# Designing a nanobody against an Arcadin 1 domain-containing protein

The target is an Arcadin 1 domain-containing protein from Candidatus Verstraetearchaeota.

Target sequence: MAERKAVGVFHGEAKVGEVYSGFTQLTLTPSDLASPLSLQMALSRMYDALIKAAQEGPKKKYVAEVRFTDSMGNPVVVALELGDKAPPFTKRELKARVMIEIYEEEHEEREPVID

Starting nanobody, numbered sequentially: QVQLVESVGGLVQPGDSLRLSCAASGPTNRIYPMAWFRQVPGKEREFVSHIFLFGDTNYADSVEGRFTISRDSAKRTVYLQMNTLAPEDTAAYYCAATNLLIYTVNSAASYGSWGQGTLVTVSS

Structure prediction before any mutation:
């Protein structure tokens, strides 16, 4: 049975690379300075973060940056997270096909709106 | 929330070069897609240049061949090298960054973080 939908296909390019999660910038906030207890907790938090960063180092993720031109001629970029294992590509510069499907759900209420 | 600080601009003569920098700071060491926009008083912001997440670049037609965008990831800094400056390049230059997963490169609405701007004046 055919669904009520429309499909657009765009051809573009992709580049795969590595990004690293680093440690959070270690700063004190005014609330950290509000009491001796707040300060002690903040310094403990900072110490734990420094120890963790020294032991683990940054986490590596693979990301694809996909570029294409939309139907109105606008240059568009989409970032795809590919996980922590290297994808099977031998090059970093790749071709991409972006498929966008618009469909009508038969009798379902709209999804919750977040903010 | 990434914070962006541009270098001081300047007053230069036609044909001169000038290099702007934009330093990023924030709660993480993430690399963001970044762009330069410029604005002449009374007009809308105009796209100048963009650097993709992995270093490829894009330029407005009016500056291609004269301006070069680059990034120093270790310093979390993006640069705009402006060569062969002309009076029409006089504007406030803004550094911008986006954390969107999908965005339009040359649309100011795609960028959620902005520097305060720095003035570049090219005398006649």
């Amino acid at each position: 049975m055919a669904e009520r939908k429309a499909v657009g296909v765009f051809h573009g390019e992709a580049k795969v690379g590595e990004v690293y999660s680093g440690f959070t910038q270690l700063t004190l906030t005014p609330s950290d300075l509000a009491s001796p207890l707040s300060l002690q907790m903040a310094l403990s938090r900072m110490y734990d973060a420094l120890i963790k960063a020294a032991q683990e180092g940054p986490k590596k993720k693979y990301v694809a940056e996909v570029r294409f031109t939309d139907s109105m001629g606008n240059p568009v970029v989409v970032a795809l997270e590919l996980g922590d294992k290297a994808p099977p590509f031998t090059k970093r510069e790749l071709k991409a096909r972006v498929m966008i499907e618009i469909y009508e759900e038969e009798h379902e209420e709209r999804e919750p709106v977040i903010d | 929330q990434v914070q962006l600080v541009e270098s001081v601009g300047g007053l230069v003569q036609p044909g001169d070069s000038l290099r702007l920098s934009c330093a990023a700071s924030g709660p993480t060491n993430r690399i963001y897609p970044m762009a330069w926009f410029r604005q002449v008083p009374g007009k809308e912001r105009e796209f100048v240049s963009h650097i993709f997440l992995f270093g490829d670049t894009n330029y407005a037609d009016s500056v291609e061949g004269r301006f070069t965008i680059s990034r120093d990831s270790a310093k979390r800094t993006v640069y705009l090298q402006m060569n062969t400056l002309a009076p029409e390049d006089t504007a406030a230059y803004y550094c911008a960054a986006t954390n969107l997963l999908i965005y339009t490169v040359n649309s100011a609405a795609s960028y959620g973080s902005w520097g305060q701007g720095t003035l570049v004046t090219v005398s006649s």

Every structure and binding outcome here comes from prediction rather than measurement.

## Serine in place of Pro27, lysine in place of Asn106

The binder's Pro27 grazes target Phe23, Thr24 and Gln25, and its Asn106 rests on target Pro75. Is predicted binding preserved, improved or reduced?

Reduced, and the model finds no reliable placement. Lysine may suit the nonpolar proline ring poorly, but either mutation could be responsible.

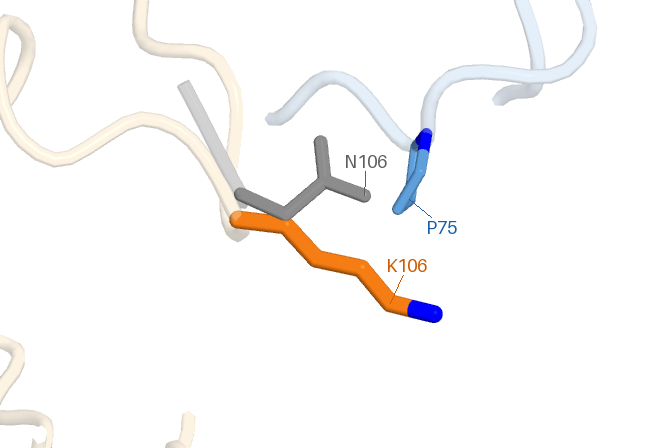
Lysine in place of Asn106 near target Pro75, with the old side chain gray, the new one orange and the target blue. Each close-up shows one of several predicted models, with close polar atoms joined by dashes; some don't hold up in repeat predictions, and the text doesn't count them.

## Valine in place of Asn29, methionine in place of Phe54, methionine in place of Leu101, lysine in place of Thr104

Asn29 brushes target Gly22 and Phe23. Phe54 covers target Lys15, Val16, Gly17, Val19, Val63 and Glu65. Leu101 shares a backbone hydrogen bond with target Ala79, and Thr104 touches target Asn74. Is the prediction better, worse or a tie?

Worse, with an uncertain pose. Flexible methionine may cover that broad patch less well than a flat ring.

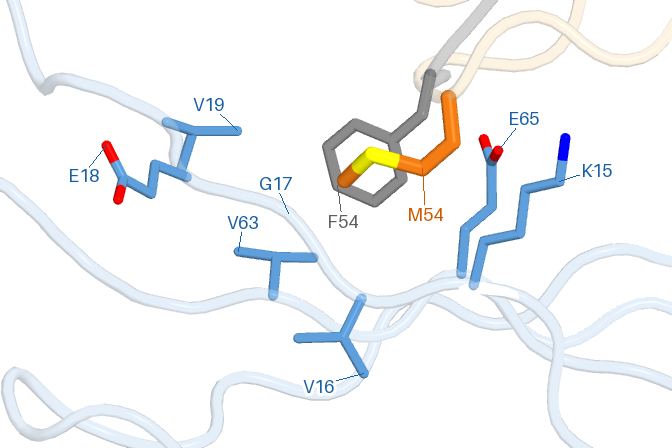
Methionine in place of Phe54, with target Lys15 through Val19, Val63 and Glu65.

## Tyrosine in place of Pro27, arginine in place of Phe52

Pro27 lies at the fringe, while Phe52 presses against target Glu65, Arg67 and Val77. Is this variant likely to be stickier?

No, it is predicted to be less sticky and docks unreliably. The new arginine could repel target Arg67.

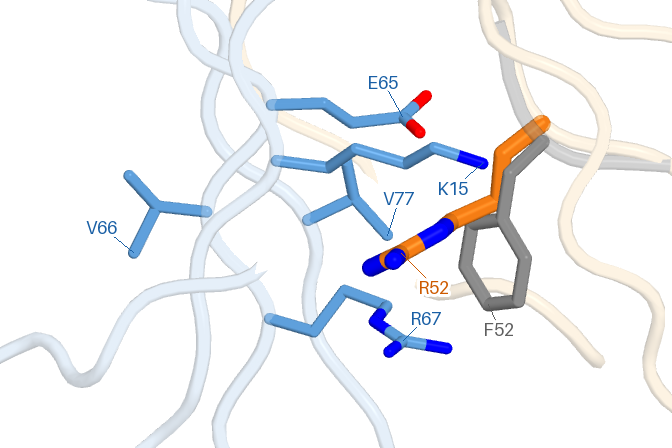
Arginine in place of Phe52, overlaid on the earlier pose, with target Lys15, Glu65, Arg67 and Val77.

## Phenylalanine in place of Leu53, isoleucine in place of Phe54

Leu53 lies against target Glu65 and hydrogen-bonds to it through the backbone. Phe54 covers the neighboring patch. Going by the prediction, would I regret ordering this variant?

Probably: computed binding worsens and the placement is doubtful. Both positions stay hydrophobic, so shape probably matters too.

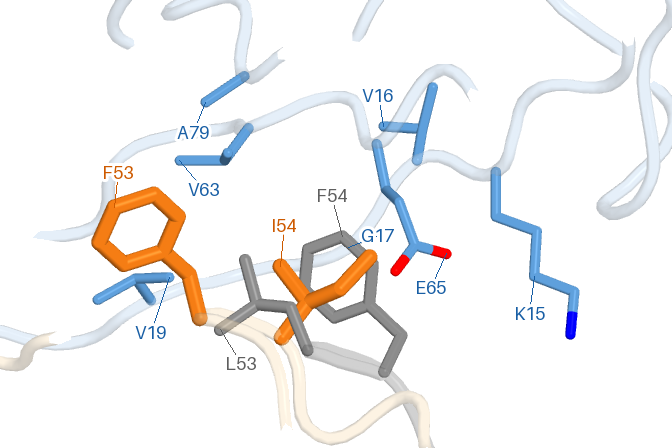
Phenylalanine in place of Leu53 and isoleucine in place of Phe54, near target Val19, Val63 and Glu65.

## Glutamate in place of Gly26, tyrosine in place of Leu53

Gly26 skims target Gln25, and Leu53 holds target Glu65. Is my colleague right to expect poorer binding?

Yes, the prediction agrees, and no dependable pose emerges. A ring at 53 may crowd the backbone hydrogen bond, though the glutamate could also contribute.

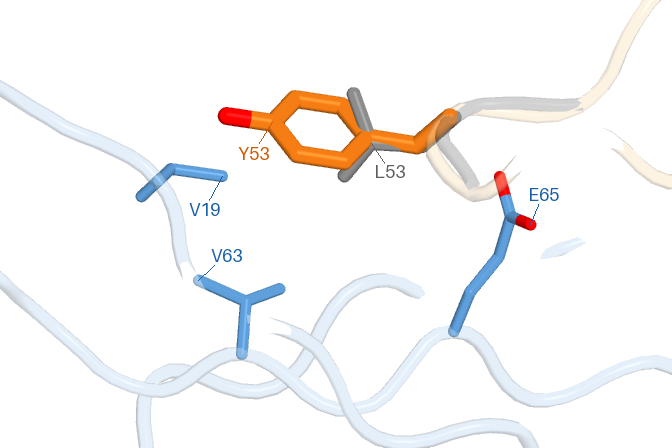
Tyrosine in place of Leu53, overlaid on the earlier pose, with target Val19, Val63 and Glu65.

## Serine in place of Asp56, lysine in place of Tyr103

Asp56 forms salt bridges with target Lys15 and Arg67 but sits near the like-charged target Glu93. Tyr103 pairs its backbone with target Val77 and leans on it. Does predicted binding hold, rise or fall?

It falls, and the docking is uncertain. Lysine is plausibly a poor partner for valine, although the salt bridges are removed too.

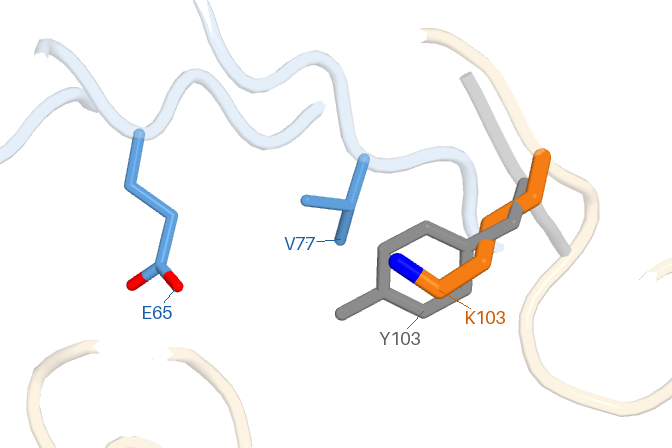
Lysine in place of Tyr103, with target Glu65 and Val77.

## Glycine in place of Pro27, isoleucine in place of Thr104

Pro27 only grazes target Phe23 through Gln25, and Thr104 touches target Asn74. Better, worse or tied in the model?

Better, making this the best design so far. Gly27 has no steady contact, Ile104 keeps target Asn74, and the binder's Arg30 gains a backbone hydrogen bond with target Tyr20. A freer CDR1 loop or the larger nonpolar side chain at 104 could explain the gain.

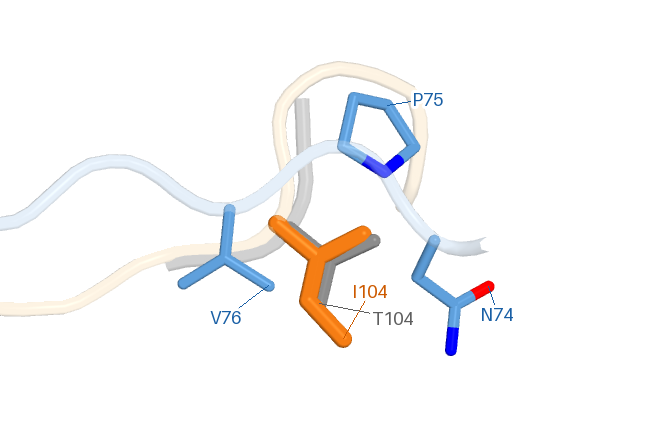
Isoleucine in place of Thr104, with target Asn74, Pro75 and Val76.

## Tryptophan in place of Leu53, arginine in place of Phe54

These CDR2 neighbors both touch target Glu65, with Phe54 also covering target Val19 and Val63. Should we expect a stickier binder?

No, predicted binding is far weaker, with no trustworthy pose. Tryptophan may be too bulky, and arginine would bring charge onto valines and close to target Lys15.

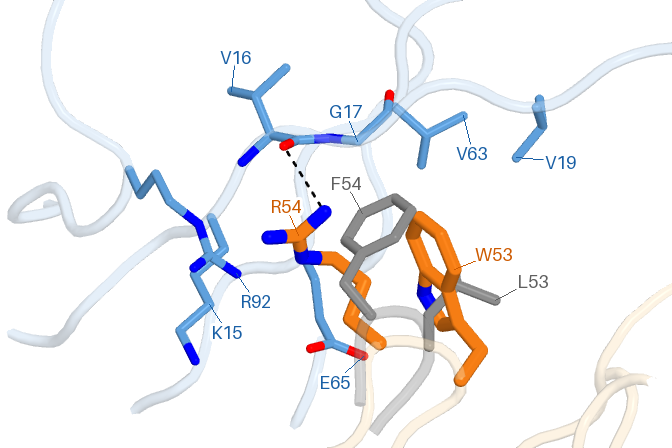
Tryptophan in place of Leu53 and arginine in place of Phe54, near target Lys15, Val19, Val63 and Glu65.

## Lysine in place of Leu53, serine in place of Asp56

Leu53 sits against target Glu65, and Asp56 pairs with target Lys15 and Arg67. Does the model suggest I would regret this order?

It does: predicted binding is far worse and the placement unreliable. Any attraction between lysine and target Glu65 apparently fails to offset losing the leucine and the salt bridges.

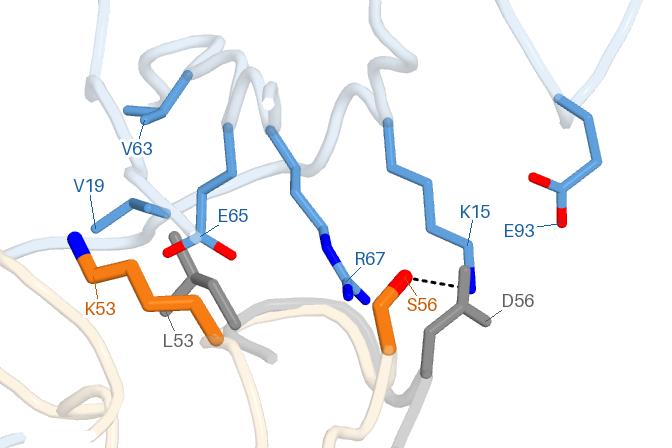
Lysine in place of Leu53 and serine in place of Asp56, near target Lys15, Glu65 and Arg67.

## Glycine in place of Phe52, phenylalanine in place of Tyr103

Phe52 contacts target Glu65, Arg67 and Val77, and Tyr103 also lies on that valine. My colleague expects weaker binding. Does the model agree?

No, predicted binding is far stronger, and both mutations are carried forward. Gly52 only brushes the target, while Phe103 keeps tyrosine's contacts. The binder's His50 now hydrogen-bonds to target Arg67, and Asp56 settles against that arginine, though near target Glu65. Removing the ring at 52 may let CDR2 sit closer, but neither mutation is tested alone.

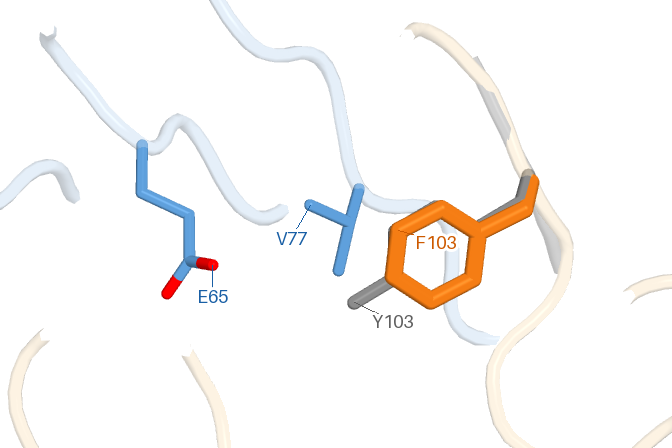
Phenylalanine in place of Tyr103, with target Glu65 and Val77.

## Phenylalanine in place of His50, leucine in place of Gly52, asparagine in place of Phe54, leucine in place of Ile102

His50 hydrogen-bonds to target Arg67, which Gly52 skims. Phe54 covers its patch, with a backbone hydrogen bond to target Arg92, and Ile102 touches target Val78. Is modelled binding preserved, improved or reduced?

Greatly reduced, with the pose in doubt. Losing histidine's hydrogen bond, refilling position 52 and removing the ring at 54 could each hurt.

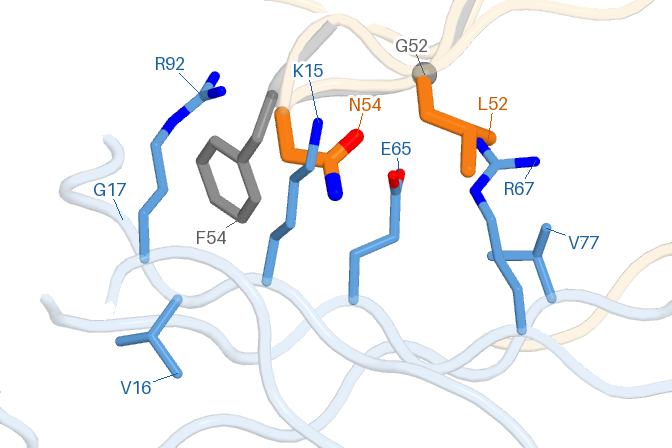
Leucine in place of Gly52 and asparagine in place of Phe54, overlaid on the earlier pose, near target Lys15, Glu65 and Arg67.

## Serine in place of Thr28, serine in place of Ile104

Thr28 shares a backbone hydrogen bond with target Gly22, and Ile104 rests on target Asn74. Would you tag the prediction better, worse or tie?

Far worse. Both serines make only glancing contact, the bond to target Gly22 disappears, and Phe54 loses target Val19. These β-branched residues may have braced their loops.

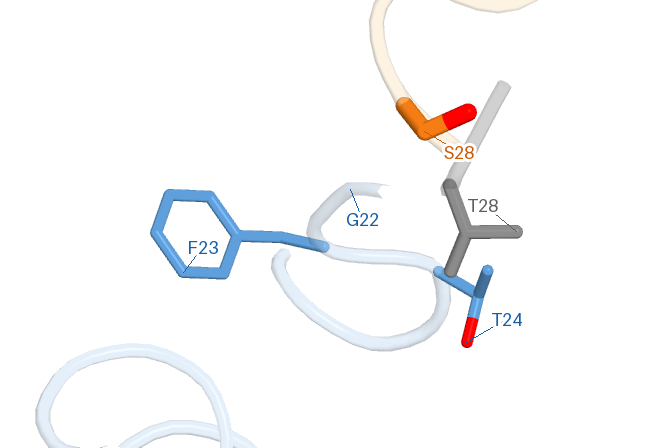
Serine in place of Thr28, with the old binder overlaid on the new pose, near target Gly22, Phe23 and Thr24.

## Alanine in place of Gly27, serine in place of Asp56

Gly27 now skims target Gln25, and Asp56 bridges target Lys15 and Arg67 while lying near target Glu65. Is a stickier binder likely?

No, predicted binding is about unchanged, and neither mutation is kept. Ala27 rests on target Gln25, and Ser56 on target Arg67. Relief from charge repulsion may offset the lost salt bridges.

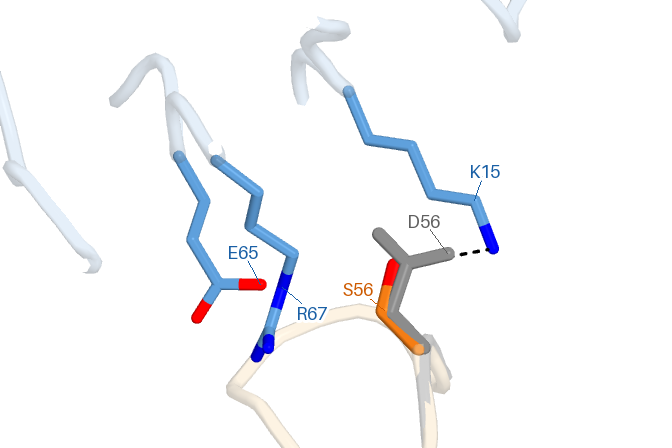
Serine in place of Asp56, with target Lys15, Glu65 and Arg67.

## Tryptophan in place of Arg30, serine in place of Asp56, arginine in place of Leu100, serine in place of Leu101

Arg30 pairs backbones with target Tyr20 and touches target Phe23. Asp56 has its salt bridges, Leu100 lacks steady contact, and Leu101 pairs backbones with target Ala79. On predicted binding, would I regret this one?

No, it improves and becomes the best design so far. Trp30 and Ser101 keep their predecessors' contacts, Ser56 lies against target Arg67, and Arg100 stays unengaged. Phe54 gains a backbone hydrogen bond to target Lys15. Tryptophan may suit the aromatic target Phe23, but the credit cannot be divided.

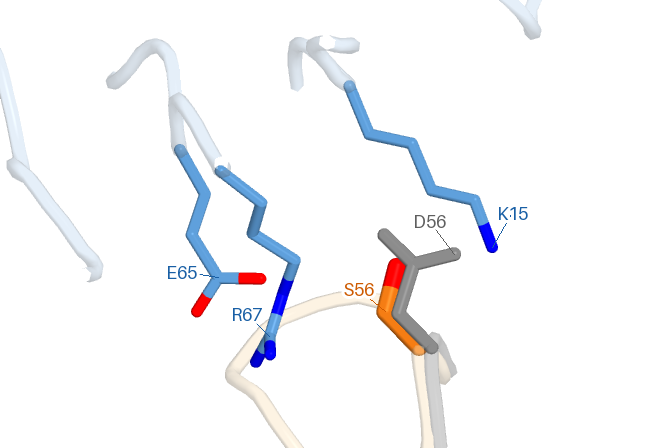
Serine in place of Asp56 in this variant, beside target Lys15, Glu65 and Arg67.

## Asparagine in place of Gly52, tyrosine in place of Ser101

Gly52 lightly touches target Glu65 and Arg67, and Ser101 hydrogen-bonds to the backbone of target Ala79. Is my colleague's forecast of poorer binding borne out?

Yes, predicted binding is far poorer, with no convincing placement. Added bulk at either position may obstruct the close fit.

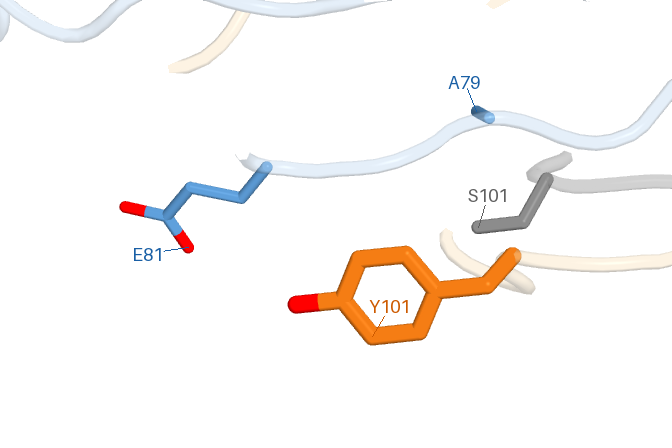
Tyrosine in place of Ser101, with target Ala79 and Glu81.

## Serine in place of Asn29, glycine in place of Ser56

Asn29 brushes target Val19, Tyr20 and Ser21, and Ser56 lies against target Arg67. Is computed binding preserved, improved or reduced?

Reduced. Ser29 grazes only target Tyr20. Gly56 makes a backbone hydrogen bond to target Arg67 and Val105 gains target Val77, but Phe54 loses its bond to target Lys15. Glycine may loosen CDR2, though these mixed changes give no clear explanation.

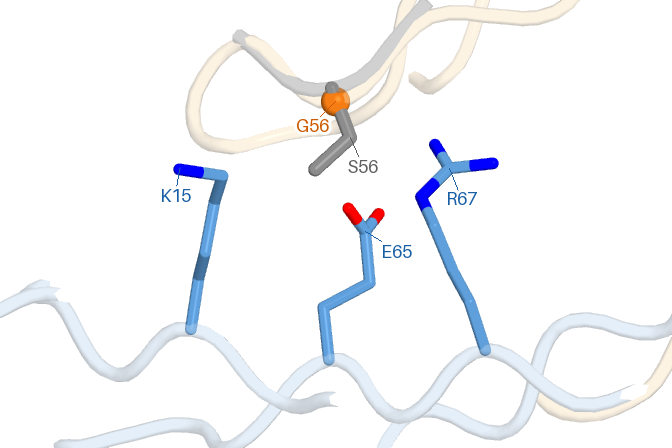
Glycine in place of Ser56, with target Lys15, Glu65 and Arg67.

## Serine in place of Asn29, tyrosine in place of Ile51

Asn29 skims target Val19 through Ser21, and Ile51 grazes target Arg67. Is the prediction better, worse or a tie?

Roughly a tie, so neither mutation is kept. Ser29 remains peripheral and Tyr51 has no steady contact. The binder's Ile31 gains target Val19, while Thr28 loses its bond to target Gly22, changes that may cancel. The tie hints that Gly56 was the previous variant's liability.

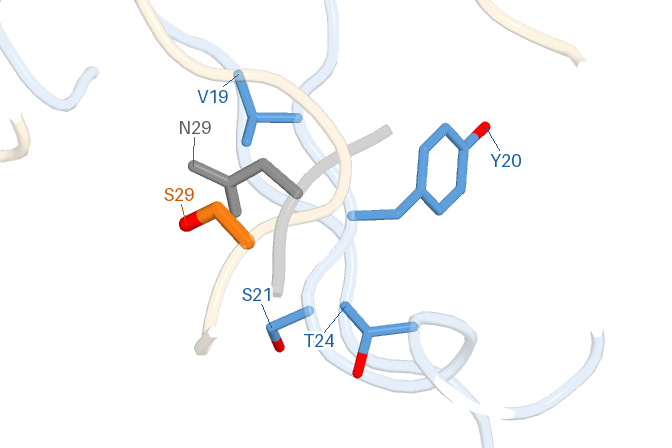
Serine in place of Asn29, with target Val19, Tyr20, Ser21 and Thr24.

## What this target wants from a binder

The best design overall carries Gly27, Trp30, Gly52, Ser56, Arg100, Ser101, Phe103 and Ile104. It is predicted to bind far better than the start, with a confidently modelled interface.

Final sequence: QVQLVESVGGLVQPGDSLRLSCAASGGTNWIYPMAWFRQVPGKEREFVSHIGLFGSTNYADSVEGRFTISRDSAKRTVYLQMNTLAPEDTAAYYCAATNRSIFIVNSAASYGSWGQGTLVTVSS

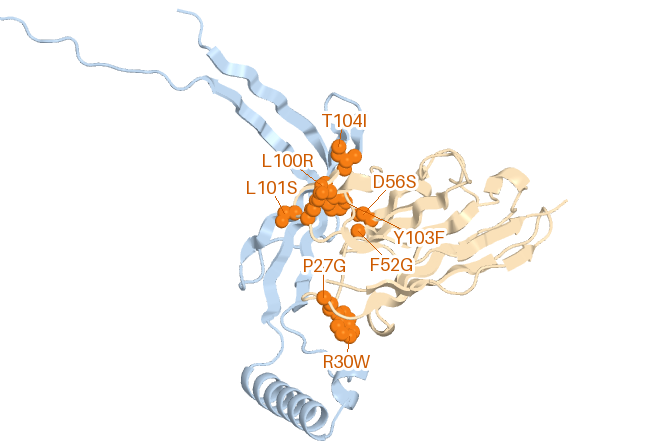
The final complex, with the target pale blue, the binder pale orange and the changed side chains as orange spheres.

The predictions favor backbone pairing with the target's strands. In CDR3, binder positions 101, 103 and 105 bond to target Ala79, Val77 and Pro75. Serine suffices at 101, while nonpolar Ile102, Phe103 and Ile104 lie against target Val78, Val77 and Asn74. In CDR1, Thr28 and Trp30 bond to target Gly22 and Tyr20, with the tryptophan against target Phe23.

In CDR2, they favor Leu53 against target Glu65, Phe54 over the patch around target Val19 and Val63, and glycine at 52. Neutral polar His50, Ser56 and Asn58 meet target Arg67, and salt bridges from 56 appear dispensable.

The predictions argue against replacing Leu53 or Phe54, refilling position 52, putting lysine at 103, 104 or 106, or shrinking 28 and 104 together. Every variant combines mutations, so these preferences for individual positions remain inferences.